Researcher: The binder covers a mostly helical surface of a Paenibacillaceae aminotransferase class V domain-containing protein, where nonpolar patches lie among charged side chains.

The target sequence is MKSLVDKSLFLGLDCCTWLYSGAETPTLRGSLDAVNEYLHRRSKGPLGRERNSLVEAVCKQNVASLLHGRAEDVALISNTSEAIGIIAGSIPFRQGDNIVINTLEFPSGVLPWLGLQQKGVEVRVVGHTNWQVSIEDILAQVDHRTRLVMTSHVSYMSGSRMDYRRLYQSLKKTDALLLLDVTQSMGVVPVYLEDTDFIVCSSYKWLLSIHGAGILAVNQSDRVRDLVFRTPGWRSIQEQFGPSRFETYTLHEDARRYERGFPSYPSLYSLAYSTGFLVEIGIENIESHVLQLGEELIEQMRTRGYEVMTPDEQSLRAGNISFVCDQGSRVAESLQQKDVYVWGGDGRVRASLHLFNDSADVEKLIELLPDPSSLN

The starting 69-residue minibinder is MSEKELEGIKKRIKAHNKLFKILLEGIIEEVSKEEAKKALEEYEKIKKETGYPLSPLYKIVKKEVEKKS

Modelled complex:
């Protein structure tokens, strides 16, 4: 299988085997050019500011296209931790309410909810089986006091992919909102805003951008009408300089209400380019490519005797392929010395496949992996 | 993926890069106005030939070109 694009579109990708996309991706040359242009435009005074608004609009519309939503549903903020904090602060939780999370989540999807326990909110934690969290086990924890279910579309740990659309069909019959973290899925597999209440996403992984921009998307419906946002900034409101600005304010009616101040424009310039790049390739093409490469990698990993944490079935995974490795950090360091980049630690090695990976990358990893018996 | 589909991706990325550069450099600069019109036409042709919808970037650049008339 061949890369979907020429690897020279990325800085330095011809000099390595990059299987690290679940942590960070190589820089697109077009993103580098975009950031450089932002910096030049800053030196042009008021004339440079008009480009910021246009780039922001392109970015929001590209993000909306990737989410099958509207630009009005998208807030561009600093990171997913901020997005989750905004959601946690906007839901009017009461004593005796509960929140459902699971054991495959990253700390940003756990810590804000633990902080609510002192207010009498119960945090229910669903365990995983064979490195997957079942929708049935999530729903078994949902009752009339459940205010929120939070889960990842694709796990950063196991690489398992949840059918959140089926989960949401059940949750829509209840008052429980769905917060979907798509950090490990957006840019590599399809995501539909209409099948969840909130989406949060980092931009510096599968979206091929840089740190400093995060996505919060809200499916505007009656389900979210009771949210209360009490921490606005100057961009959150309809009239920043109106005559009553010292007495009252009116929030934007759309997701712009969550945008408190100016974003990191260099990050938005990069993200506007990279989301357009993904749109032009087509997510369906990226998904098919990545799932086929993943099948090759999983088969060869099992032949080498590794325990694969990620499901074999293509509908149950995306770009992350994780396998059990107690010495994961040492294996990753050894591979790095051979210019093969993977993530390793916490009892695993994770190889991440994106649009620019090919069969040669998979073969190189398999050649260089030690026998599992040599690691005991 | 077929060689034709890979060539289609390559063409779309090339056309995207032209439009994105035009957005960044501004259509006010004399050189970009005529290039912008040509880039918009080429982009439309490639998207039609490959069966892909017009992007948000295309729509925004087109509006900017029409304003500068």
């Amino acid at each position: 299988m061949k890369s979907l694009v020429d690897k020279s579109l990325f800085l330095g990708l011809d000099c390595c085997t990059w299987l690290y996309s679940g942590a960070e991706t190589p820089t697109l040359r077009g993103s580098l050019d975009a950031v450089n242009e932002y910096l030049h435009r800053r030196s042009k005074g008021p004339l440079g500011r008009e480009r910021n608004s246009l780039v922001e609009a392109v970015c929001k519309q590209n993000v909306a296209s990737l989410l099958h939503g509207r630009a009005e549903d998208v807030a561009l903020i600093s990171n997913t931790s901020e997005a989750i904090g905004i959601i946690a602060g906007s839901i009017p939780f009461r004593q005796g309410d509960n929140i459902v999370i699971n054991t495959l989540e990253f700390p940003s999807g756990v810590l804000p909810w633990l902080g609510l326990q002192q207010k009498g909110v119960e945090v229910r934690v669903v365990g995983h089986t064979n490195w997957q969290v079942s929708i049935e086990d999530i729903l078994a924890q949902v009752d009339h006091r459940t205010r929120l279910v939070m889960t990842s579309h694709v796990s950063y740990m196991s690489g398992s992919r949840m059918d959140y659309r089926r989960l949401y069909q059940s949750l829509k019959k209840t008052d429980a909102l769905l917060l979907l973290d798509v950090t490990q899925s957006m840019g590599v597999v399809p995501v539909y805003l209409e099948d969840t209440d909130f989406i949060v996403c980092s931009s510096y992984k599968w979206l091929l951008s840089i740190h400093g921009a995060g996505i919060l998307a809200v499916n505007q419906s009656d389900r979210v009408r009771d949210l209360v946002f009490r921490t606005p900034g100057w961009r959150s409101i309809q009239e920043q300089f109106g005559p009553s600005r010292f007495e009252t304010y009116t929030l934007h009616e759309d997701a712009r209400r969550y945008e408190r101040g100016f974003p990191s424009y260099p990050s938005l310039y990069s993200l506007a380019y990279s989301t357009g790049f993904l749109v032009e390739i087509g997510i369906e093409n990226i998904e098919s490519h990545v799932l086929q490469l993943g099948e090759e990698l999983i088969e060869q990993m099992r032949t080498r005797g590794y325990e694969v944490m990620t499901p074999d079935e293509q509908s149950l995974r995306a770009g992350n392929i994780s396998f059990v490795c107690d010495q994961g950090s040492r294996v990753a360091e050894s591979l790095q010395q051979k210019d093969v980049y993977v993530w390793g630690g916490d009892g695993r090695v994770r190889a991440s496949l994106h649009l620019f990976n090919d069969s040669a990358d998979v073969e190189k990893l398999i050649e260089l992996l030690p026998d599992p018996s040599s690691l005991n | 993926m077929s060689e034709k589909e890979l060539e289609g991706i390559k063409k779309r990325i090339k056309a995207h890069n032209k439009l994105f550069k035009i957005l960044l450099e501004g259509i006010i600069e004399e050189v970009s106005k005529e290039e912008a019109k040509k880039a918009l036409e080429e982009y439309e042709k490639i998207k039609k030939e490959t069966g892909y919808p017009l992007s948000p970037l295309y729509k925004i650049v087109k509006k900017e070109v029409e304003k500068k008339s």

Modeller: All structures and outcomes here are computed, not measured, with each effect reflecting how a predicted interface is rated. Every candidate mutates the baseline, the best binder so far.

Researcher: What does I13V/E25V/L57F do?

Modeller: Predicted binding is greatly reduced. In the binder's first helix, I13 touches target L9, F277 and I281, whereas valine reaches only F277. V25 adds packing on target E37, and F57, in the third helix, still meets target V58. The shorter V13 may be responsible, but its effect is not isolated.

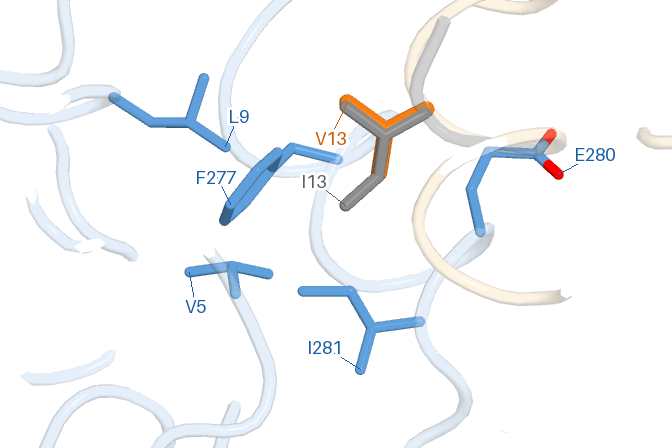
I13V is shown with the old side chain gray, the new one orange, and target residues including L9, F277 and I281 blue. These views use one predicted model apiece and draw its polar contacts as dashes; the discussion ignores those that don't recur across predictions.

Researcher: And I9W/P56H/I60W?

Modeller: The modelled interface deteriorates sharply. W9 reaches target L4 and N285, and H56 hydrogen-bonds to target Q61. However, W60 leaves target A57 and V58 for L54, and binder L57 also loses V58. Bulkier residues may unseat the third helix.

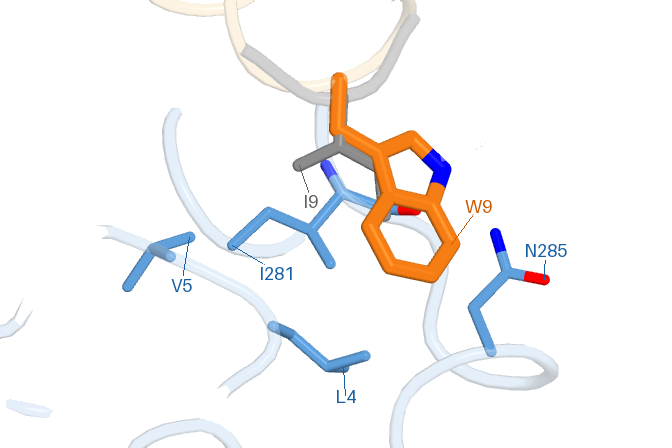
I9W is shown beside target L4, I281 and N285.

Researcher: How does I9T/L23R/L57R fare?

Modeller: It is predicted to be severely damaging. The original residues cover nonpolar target side chains: I9 meets I281, L23 meets L54, V55 and V58, and L57 meets V58. Polar replacements probably suit these poorly, though the binder cannot be placed reliably enough to tell.

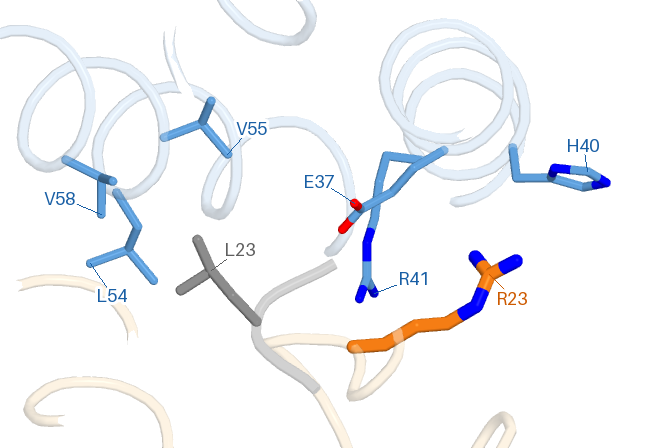
L23R is shown with target R41, L54, V55 and V58.

Researcher: What about I9Y/R12S/L23Y?

Modeller: Predicted affinity decreases steeply, and the binding geometry is uncertain. Serine removes the arginine that hydrogen-bonds to the backbone of target E280, while the tyrosines may fit badly where smaller aliphatic residues sit.

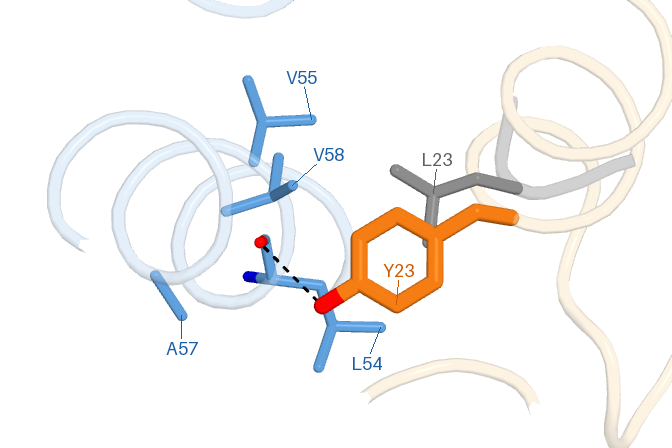
L23Y is shown near target L54, V55 and V58.

Researcher: What follows from L24V/E64A?

Modeller: This pair is predicted to impair binding. Binder L24 rests on target A34, E37 and Y269; valine loses A34 and a backbone hydrogen bond to target R41. A64 removes a negative charge near target E50 but gives up packing on L54. Either loss of reach could matter.

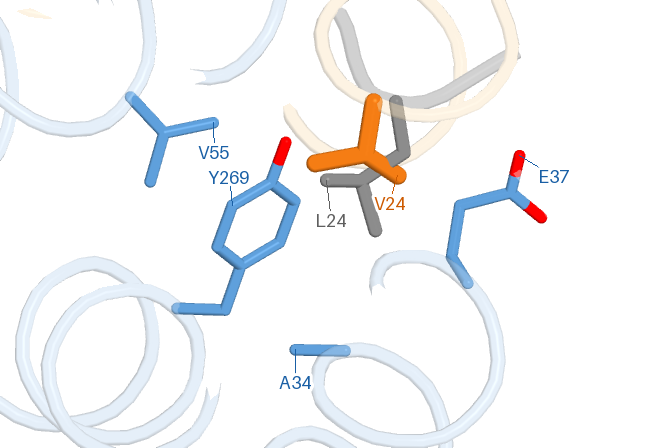
L24V is shown with target A34, E37 and Y269.

Researcher: And R12T/Y52V/L57F?

Modeller: Predicted binding is much reduced, with no dependable arrangement to inspect. In the baseline, R12 bonds to target E280, and loop residue Y52 to target E284 and N285. The shorter replacements probably cannot keep those links.

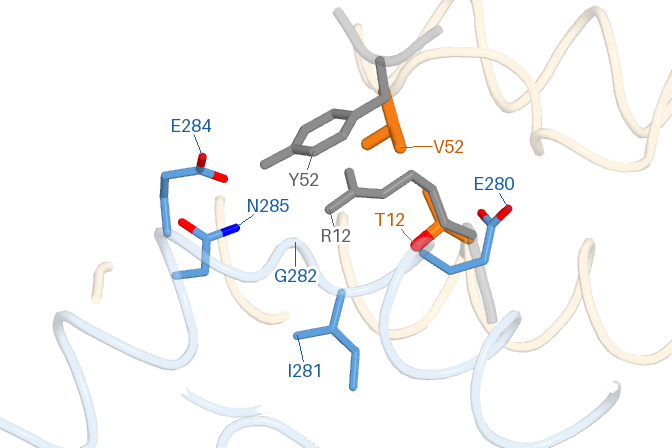
R12T/Y52V is shown near target E280, E284 and N285.

Researcher: What happens with L6S/L24T?

Modeller: The modelled interface deteriorates greatly. Binder L6 lies against target L4, but serine finds no lasting partner. T24 keeps target E37 and Y269 yet, like valine, misses A34. Both mutations shed hydrophobic contact, a plausible cause.

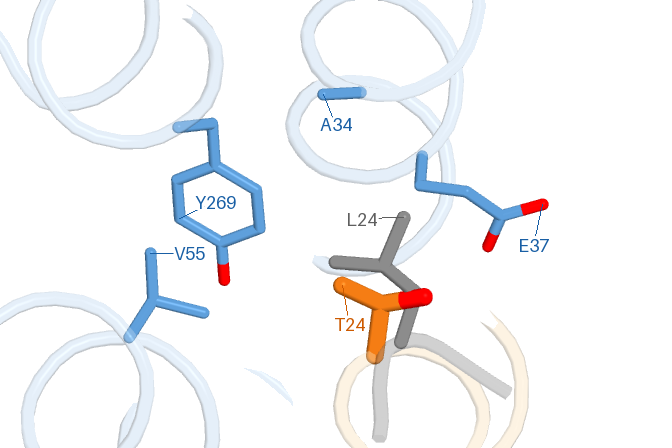
L24T is shown beside target A34, E37 and Y269.

Researcher: How about M1Y/N17R?

Modeller: Predicted affinity decreases. At the binder's N-terminus, tyrosine keeps target L4, loses N285, and hydrogen-bonds to K2 and H289. R17 exchanges a hydrogen bond to target Y273 for a salt bridge with D33. Given these gains, the contacts do not readily explain the decline.

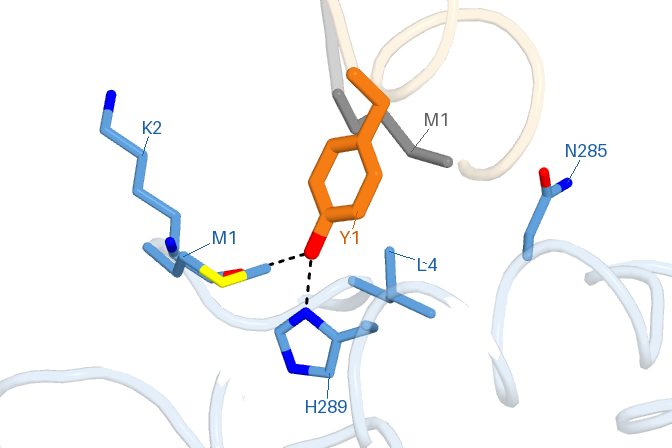
M1Y is shown with target K2, L4, N285 and H289.

Researcher: What does L24K/Y52W do?

Modeller: It is predicted to be highly damaging, and the new contacts cannot be assigned with confidence. Lysine brings charge to the leucine's site by target A34 and Y269, while tryptophan lacks the tyrosine hydroxyl suited to target E284 and N285. Either could contribute.

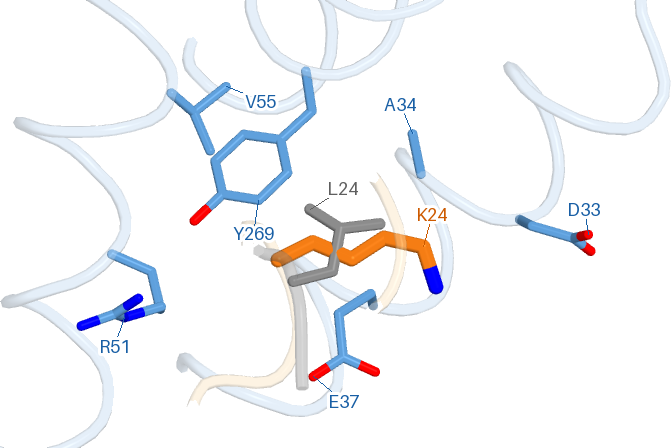
L24K is shown near target A34, E37 and Y269.

Researcher: And L6K/R12K?

Modeller: Predicted binding is sharply reduced. K6 loses the packing on target L4 and only grazes K2 and S3. K12 preserves arginine's contacts with target E280, so suspicion falls mainly on binder position 6.

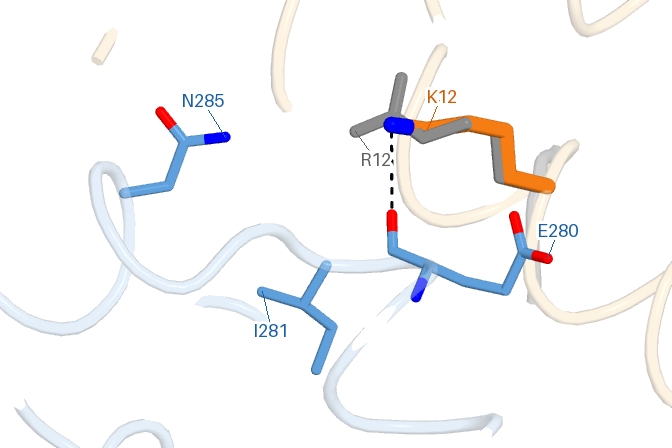
R12K is shown beside target E280, I281 and N285.

Researcher: What about H16S/N17S/E25K?

Modeller: Predicted binding is greatly improved, and this candidate becomes the baseline. K25 retains the backbone hydrogen bond to target R41 and adds a salt bridge with E37. S16 keeps target E280 but releases Y273 and G276, while S17 hydrogen-bonds to Y273 without asparagine's packing. Better charge pairing and less crowding along the first helix are both plausible, but cannot be separated.

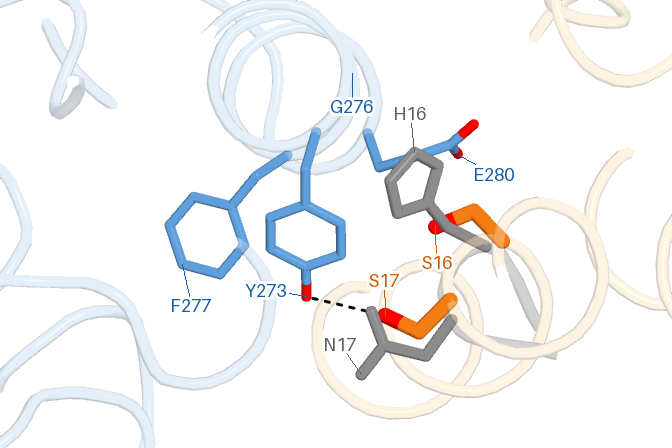
H16S/N17S is shown with target Y273, G276 and E280.

Researcher: How does L24F/E30I compare with that baseline?

Modeller: It is predicted to impair binding severely. F24 keeps leucine's packing partners and adds target V55, but binder F20 loses target A34. In the following loop, I30 forfeits glutamate's salt bridges to target R41 and K44. Lost charge pairing or crowding by the ring may outweigh the added contact.

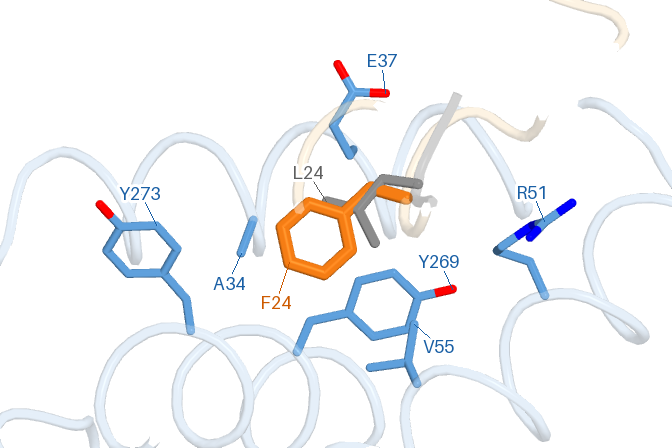
L24F is shown near target A34, E37, V55 and Y269.

Researcher: And K45R/Y52R?

Modeller: Predicted binding is essentially unchanged, so the baseline stays. Neither residue at position 45, in the binder's second helix, steadily engages the target. R52 trades a hydrogen bond to target N285 for a salt bridge with E284, apparently an even exchange.

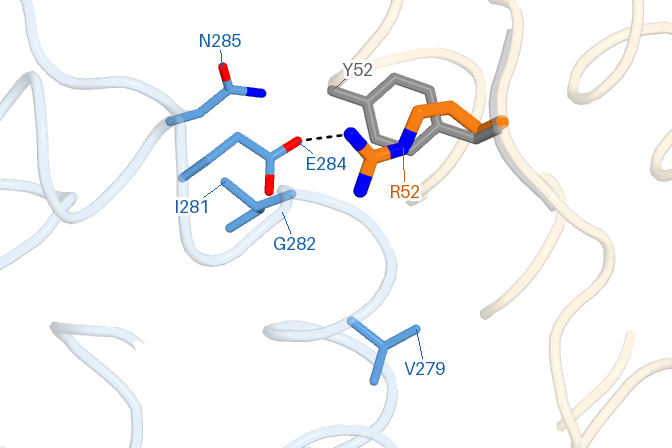
Y52R is shown beside target E284 and N285.

Researcher: What happens with L57I/K63A?

Modeller: The modelled interface improves, and both mutations carry forward. I57 sits on target V58 as leucine does, and position 63 has no stable target contact before or after. Elsewhere, binder F20 gains target V58, P56 gains target N62, and S55 hydrogen-bonds to target E280. The third helix may settle more snugly, though neither mutation can take sole credit.

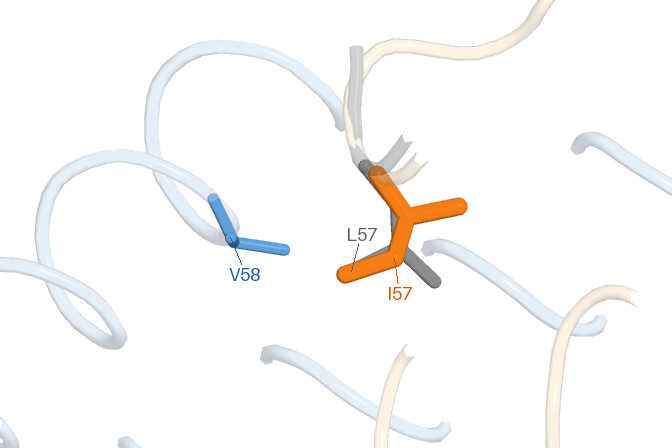
L57I is shown with target V58.

Researcher: What does K45R/Y52R do on this baseline?

Modeller: It is predicted to be tolerated, with no clear gain, and is not kept. R52 again swaps target N285 for E284, and R45 finds no steady partner. Position 52 seems to accept either polar link.

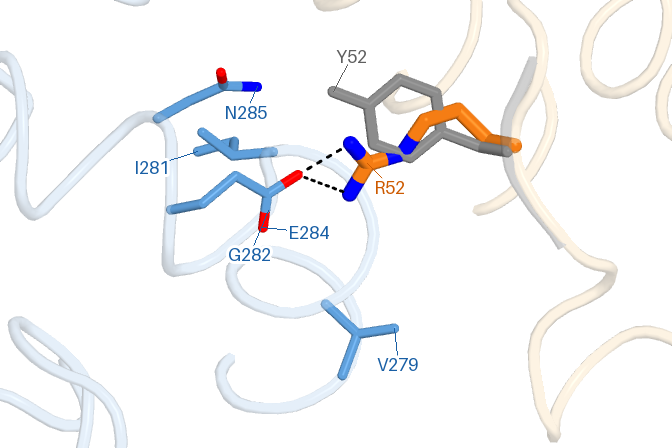
Y52R is shown near target I281, E284 and N285.

Researcher: And K25Y/P56N/I60H?

Modeller: Predicted affinity decreases greatly. Y25 lies against target E37 without lysine's salt bridge. N56 and H60 both hydrogen-bond to target Q61, but lose packing on N62 and A57 respectively. The new bonds apparently fail to repay those losses.

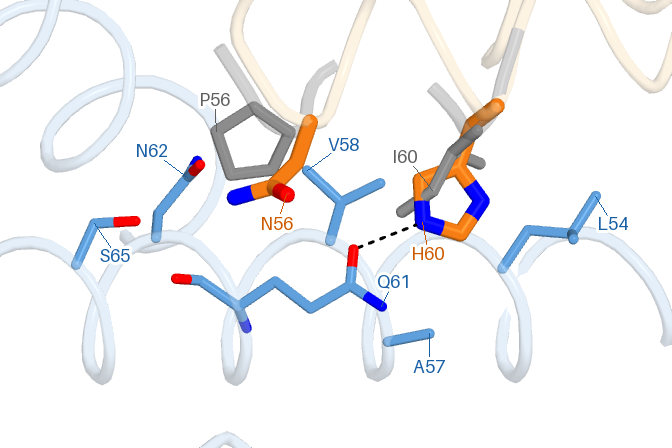
P56N/I60H is shown with target A57, V58, Q61 and N62.

Researcher: Which design comes out best overall?

Modeller: The one carrying H16S/N17S/E25K/L57I/K63A, with a confidently modelled interface and predicted binding greatly improved over the start.

Its sequence is MSEKELEGIKKRIKASSKLFKILLKGIIEEVSKEEAKKALEEYEKIKKETGYPLSPIYKIVKAEVEKKS

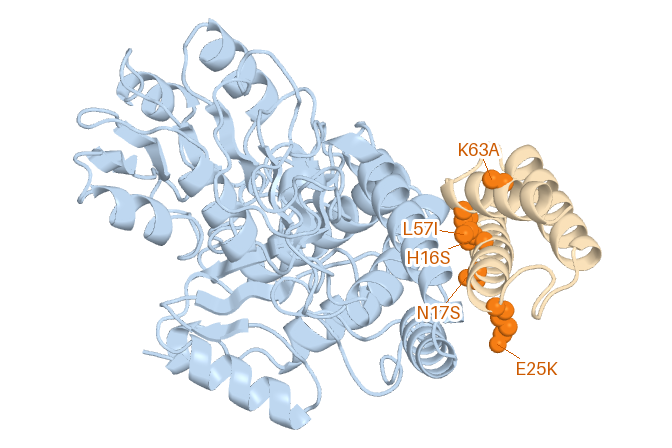
The final complex is shown with the target pale blue, the binder pale orange, and side chains that differ from the start as orange spheres.

Researcher: What does this target want from a binder?

Modeller: The predictions favor a nonpolar face on the first helix: L6 on target L4, I9 and I13 around target I281, F20 by target Y273, L23 on target L54, and L24 reaching target A34 and Y269. The third helix adds P56, I57 and I60 around target V58 and Q61.

Around that packing, they favor small polar residues at binder 16 and 17 together with a positive residue at 25 facing target E37. Acidic E29 and E30 pair with target R41, while R12, Y43, K47 and S55 engage target E280. Binder 52 accepts tyrosine or arginine.

Because every candidate combines mutations, advice on single positions is inference. Still, the predictions favor avoiding shorter, polar or charged replacements on the nonpolar face, and large aromatic rings in place of its leucines and isoleucines.